The binder covers a surface of AP-4-A phosphorylase from Candidatus Cloacimonadota where the exposed edge of a β-strand runs beside an α-helix. The strand offers backbone hydrogen bonds, while the helix presents a patch of aliphatic side chains bordered by polar and acidic ones.

The target sequence is: MKCIFCYISAEKYLAENQYFFVIQDIHPITKGHSLIISKRHTTDFFSLQPEEMIALLDISKIMRNLLDEELHPEAYNLLMNCGSAAHQSIFHFHLHFIPRYHKDGLSLRAINAKLRSISF

The starting design, an 80-residue minibinder, is: DPAGEELARLAIRFLRRQFRDDPAKAEAIKAAVERAAASGPVLELQLVMRRGPRVTIVRAGVPGYVARPSEIAEVPIELR

Modelled complex:
Amino acid sequence: MKCIFCYISAEKYLAENQYFFVIQDIHPITKGHSLIISKRHTTDFFSLQPEEMIALLDISKIMRNLLDEELHPEAYNLLMNCGSAAHQSIFHFHLHFIPRYHKDGLSLRAINAKLRSISF
Amino acid sequence: DPAGEELARLAIRFLRRQFRDDPAKAEAIKAAVERAAASGPVLELQLVMRRGPRVTIVRAGVPGYVARPSEIAEVPIELR
Repeated sequence: MKCIFCYISAEKYLAENQYFFVIQDIHPITKGHSLIISKRHTTDFFSLQPEEMIALLDISKIMRNLLDEELHPEAYNLLMNCGSAAHQSIFHFHLHFIPRYHKDGLSLRAINAKLRSISF
Repeated sequence: DPAGEELARLAIRFLRRQFRDDPAKAEAIKAAVERAAASGPVLELQLVMRRGPRVTIVRAGVPGYVARPSEIAEVPIELR
């Protein structure tokens, strides 16, 4: 089966740099829920190279500034599932960038349940 | 163009936060964004943010519309 993250059209990108691109999650848990996805087909956080780690931090800070200005969240959850036992369903690096709002009523348990129920 | 004007407002708010410690640079970039948004039918602004060799592109487009190359305006921005 083809990896869905390898073939995402650039017109869907909210932002990109040399090693990553960002899209909206198609089933957002909160307003602004985004995915930071590696351009290279690699499995998870532990397979990233040092220059990719720098690029991930760069784009994460830019996304925080963008979403802060647009949506004014109070906080963020950055979540990654690494391995099938952690319920990784797509073995191509992606980071869930989840804005959080005052009294949005979501526990981490509820967020994890919603992430597990999302099918790609 | 009202769509280009709205895209410019969003980009300027983002850039004001990004450059809050350098107001002269923020004003210069604001003028560049405003010029880019006013040039023809612009349905997507691309903020091309460069720090040395590292480049990040932030895209501000009209929701639900895929901008053609002639409808995209690039605004180069140098980061420290």

In this design, the binder's second strand pairs with the backbone of target L14 and E16. Binder F14, M49, T56 and V58 cover the patch formed by target I59, I62 and L66, and flanking binder arginines form salt bridges with target D58 and D68.

All structures and outcomes described here are computational predictions, untested by experiment. Each candidate carries one substitution and is compared with the baseline, the best design up to that point.

## Candidate 1: I57T

I57T, in the binder's second strand, is predicted to boost binding and enters the baseline. Isoleucine and threonine make the same backbone hydrogen bond with target E16, so the contacts do not explain the gain. Both have the β-branched shape that suits a strand, although threonine is more polar.

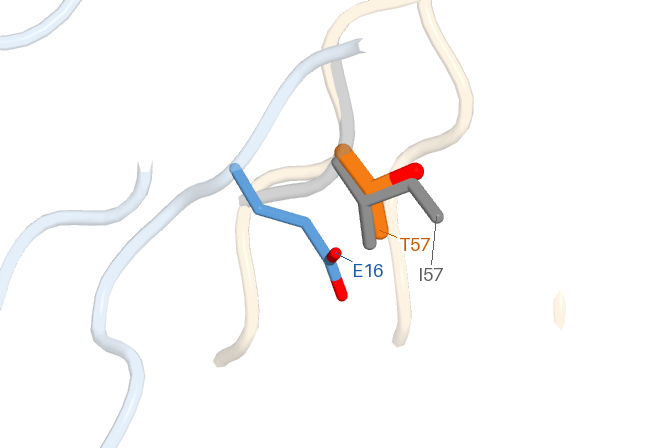
The I57T substitution beside target E16, with the old side chain in gray, the new one in orange and target residues in blue. Dashes in these pictures mark polar contacts in a single prediction; a bond that most other predictions lack is treated as absent in the text.

## Candidate 2: V55T

On the same strand, V55T ranks worse and is set aside. Either side chain only grazes target E16, N17 and Q18, but elsewhere binder R13 loses its salt bridge to target E69. Replacing a methyl group with a hydroxyl may subtly alter how the binder sits, although the local contacts give no clear cause.

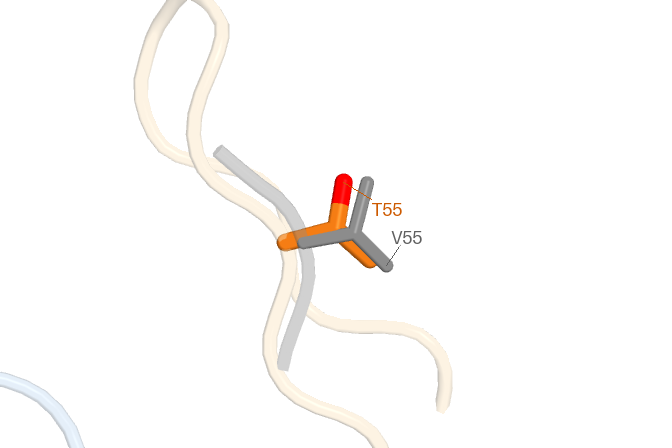
The V55T substitution, with no target residue near enough to be drawn.

## Candidate 3: V55Y

The calculation strongly disfavors V55Y, so valine stays. In place of valine's glancing contact with target E16, N17 and Q18, there is now no reliably modelled complex. Taken with the threonine result, this suggests that the position needs a side chain that is both compact and nonpolar.

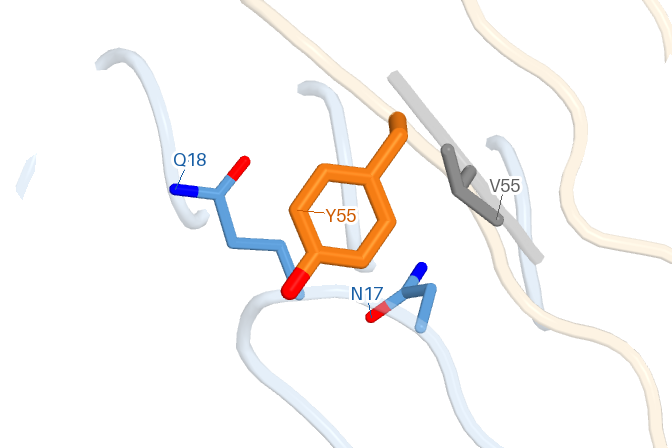
The V55Y substitution near target N17 and Q18.

## Candidate 4: R59T

Further along the strand, R59T ranks far worse and is not retained. The baseline arginine lies against target Y13 while its backbone hydrogen-bonds to target L14, whereas the threonine variant cannot be placed on the target with confidence. Since threonine could in principle make the same backbone bond, the reach or charge of arginine probably matters.

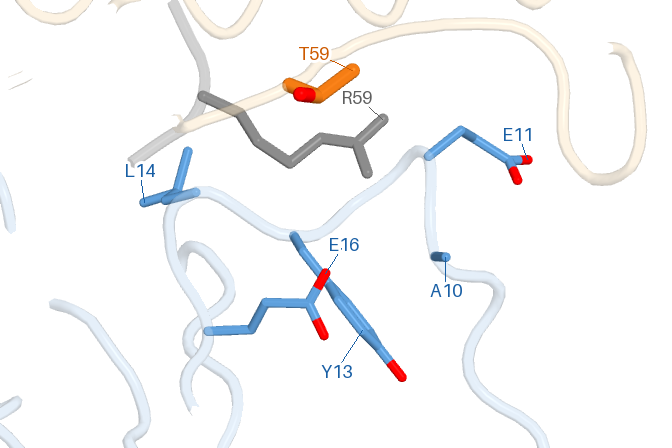
The R59T substitution among target A10, E11, Y13, L14 and E16.

## Candidate 5: T56R

T56R, also in the second strand, is predicted to diminish binding greatly, leaving the baseline unchanged. Threonine nestles among target N17, I59 and I62, and with arginine no dependable binding arrangement emerges. A plausible reading is that this recess between the target's strand and helix cannot house a long, charged side chain.

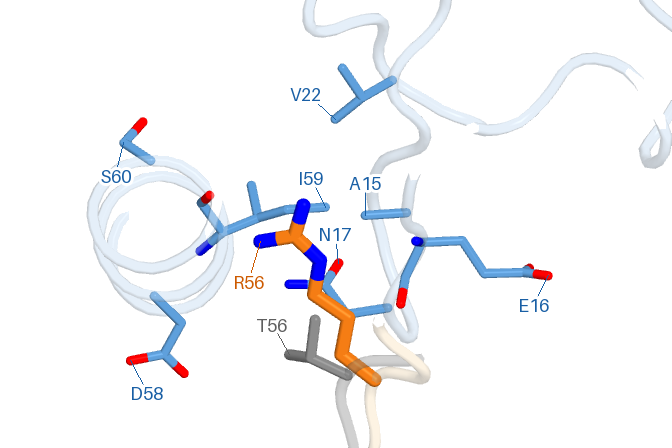
The T56R variant laid onto the earlier design's pose, with target residues including N17, D58 and I59.

## Candidate 6: L10R

In the binder's first helix, L10R is favored by the calculation and is carried forward. Leucine has no consistent contact with the target, whereas arginine forms a salt bridge with target E70. The gain likely comes from extending charge pairing to the acidic end of the target helix.

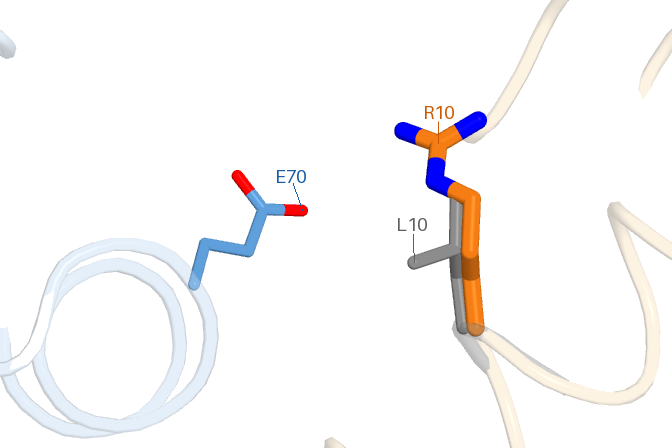
The L10R substitution beside target E70.

## Candidate 7: R54Y

R54Y, in the second strand, leaves the ranking about the same and is not adopted. Tyrosine keeps arginine's contact with target I54 but gives up its salt bridge to target D58. Binder R51 pairs with that aspartate instead, as it does in the starting design, which may offset the loss.

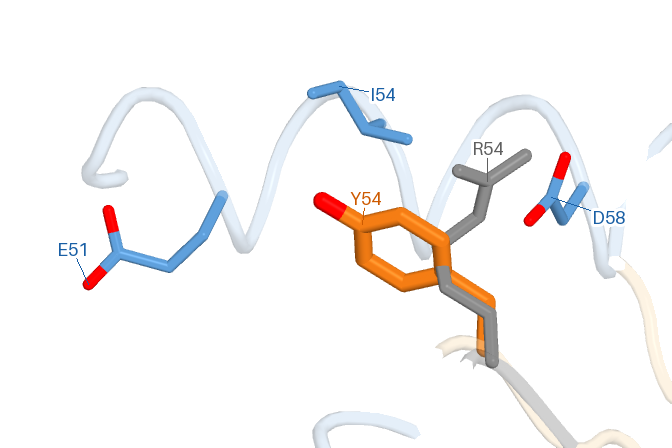
The R54Y substitution with target E51, I54 and D58.

## Candidate 8: F14Y

The first-helix substitution F14Y is predicted to diminish binding, and phenylalanine remains. Both rings rest against target N65 and L66. Elsewhere, binder R20 loses its hydrogen bond to target N65, while binder R51 gains a salt bridge to target D58. The added hydroxyl may be awkward to accommodate beside the nonpolar patch.

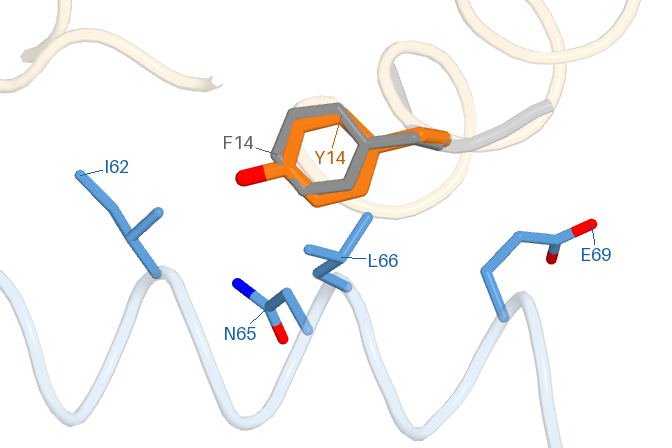
The F14Y substitution with target I62, N65, L66 and E69.

## Candidate 9: R54F

With R54F, predicted binding is essentially unchanged, so the baseline keeps arginine. Phenylalanine touches target A55 as well as I54, and binder R51 again takes over the salt bridge to target D58. Both aromatic variants suggest that this strand position can do without its charge when a neighbor supplies one.

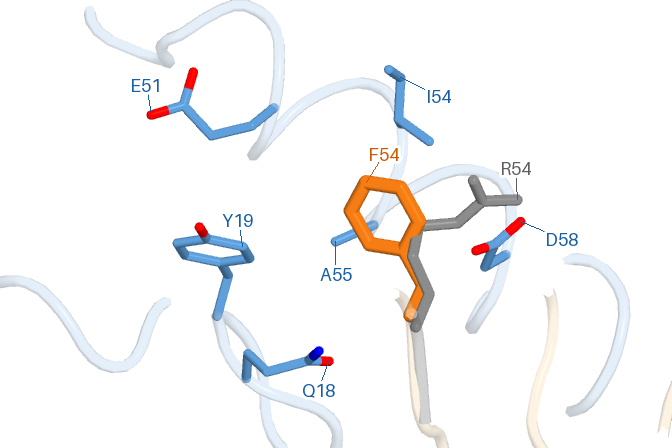
The R54F substitution with target residues including I54, A55 and D58.

## Candidate 10: V58L

V58L, in the second strand, ranks better and joins the baseline. Valine and leucine both contact target L66, so no new partner accounts for the difference. Leucine reaches one carbon further and may fill the space against the nonpolar face of the target helix more snugly.

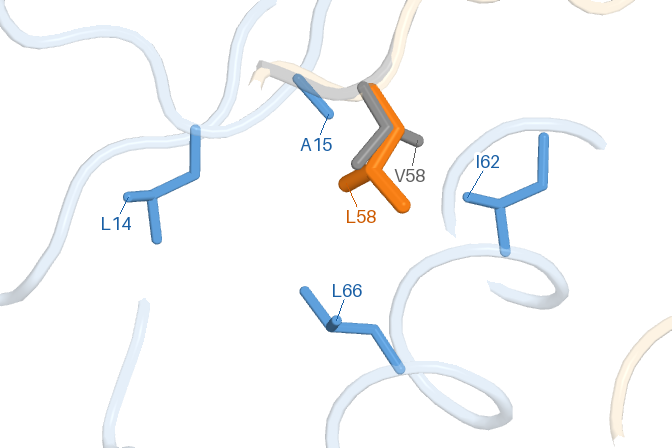
The V58L substitution among target L14, A15, I62 and L66.

## Candidate 11: T57I

The reversal T57I is neither favored nor disfavored by the calculation, and threonine stays. The backbone hydrogen bond to target E16 again survives the exchange. Threonine's earlier advantage does not reappear in a baseline carrying L10R and V58L, which suggests that any preference here depends on the rest of the design.

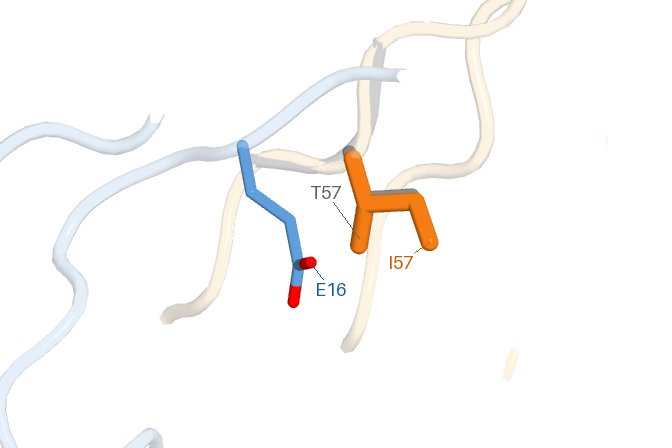
The T57I substitution beside target E16.

## Candidate 12: A60L

A60L, later in the second strand, is predicted to boost binding and is retained. Alanine makes no lasting contact with the target, and leucine only brushes target L66. However, binder L58 now also reaches target I62. The benefit may therefore be indirect, with the larger side chain helping to seat its neighbor on the patch.

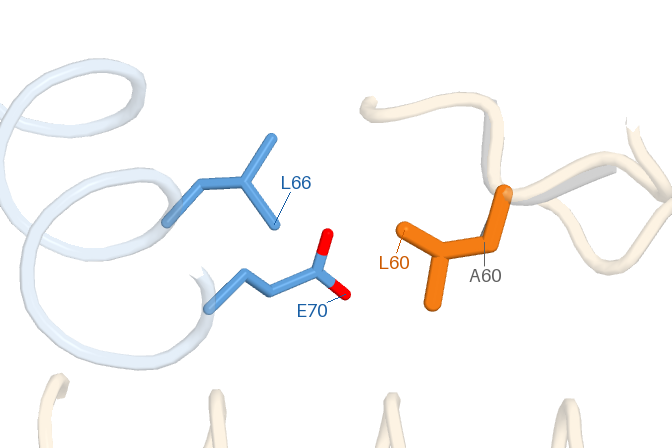
The A60L substitution near target L66 and E70.

## Candidate 13: F14V

Back in the first helix, F14V ranks worse and is dropped. In this baseline phenylalanine spans target I62, N65 and L66, of which valine reaches only L66. Binder R13 also loses its contact and salt bridge with target E69, and binder R17 no longer lies against target N65. Together with F14Y, this points to a need for a large, wholly nonpolar side chain.

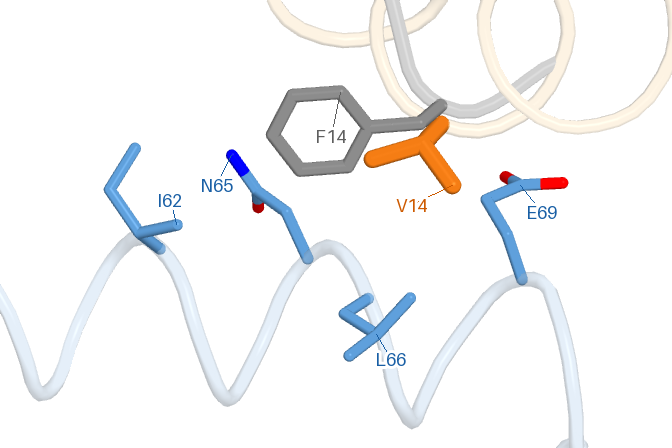
The F14V substitution with target I62, N65, L66 and E69.

## Candidate 14: R13N

R13N, in the first helix, ranks about level with the baseline and is not carried forward. Asparagine still touches target E69 but cannot form arginine's salt bridge. That ion pair appears to add little, perhaps because water competes for both charges at the rim of the interface.

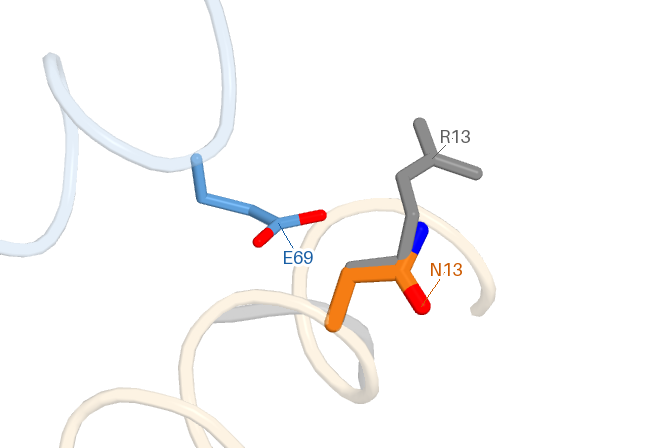
The R13N substitution beside target E69.

## Candidate 15: M49F

In the binder's first strand, M49F makes no appreciable difference to predicted binding, so methionine is kept. Either hydrophobic side chain meets target I62. With phenylalanine, binder T56 loses contact with that isoleucine and binder R17 loses its salt bridge to target D68. The larger ring may compensate, although the contacts do not show how.

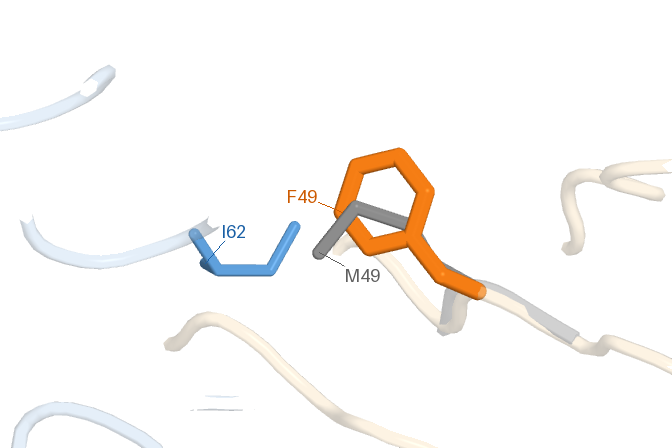
The M49F substitution beside target I62.

## Candidate 16: R13S

The calculation is largely indifferent to R13S, and the baseline stands. Like asparagine, serine stays in contact with target E69 without a salt bridge. The agreement between these variants suggests that neither length nor positive charge is essential at this helix position.

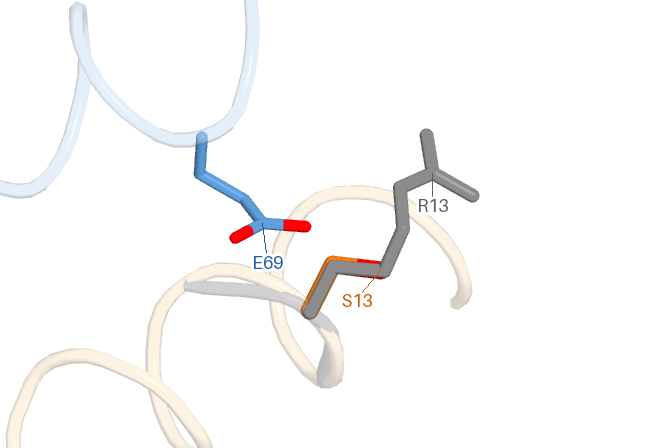
The R13S substitution beside target E69.

## The resulting design

The best design overall is candidate 12, which combines L10R, I57T, V58L and A60L. It ranks far better than the starting design, and its interface is predicted with confidence.

Its sequence is: DPAGEELARRAIRFLRRQFRDDPAKAEAIKAAVERAAASGPVLELQLVMRRGPRVTTLRLGVPGYVARPSEIAEVPIELR

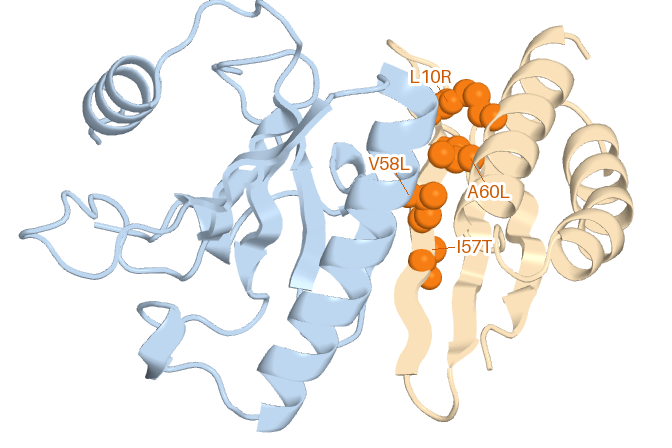
The whole final complex, with the target in pale blue, the binder in pale orange and side chains that differ from the start as orange spheres.

## What the target asks of a binder

The predictions favor a binder that pairs a strand with the backbone of target L14 and E16 while covering target I62 and L66 with nonpolar side chains. On the binder, this means phenylalanine at position 14 and leucine at 58, apparently supported by leucine at 60. Along the strand, the calculation prefers a compact valine at 55, a small threonine at 56 and a long arginine at 59, which in the final model lies against target Y13 and forms a salt bridge with target E16.

Around this core, binder arginines complement the acidic border, but unequally. Arginine is favored at position 10, opposite target E70, and binder R17 pairs with target D68 and E69, although no candidate tests it. Binder position 13 tolerates small polar residues, 54 accepts aromatic ones, 49 takes methionine or phenylalanine, and 57 takes threonine or isoleucine in the later baseline.

The predictions argue against shrinking binder F14 to valine or adding a hydroxyl to its ring, and against a polar threonine at 55. They weigh most heavily against a bulky ring at 55, a long charged side chain at 56 and a short threonine in place of the arginine at 59.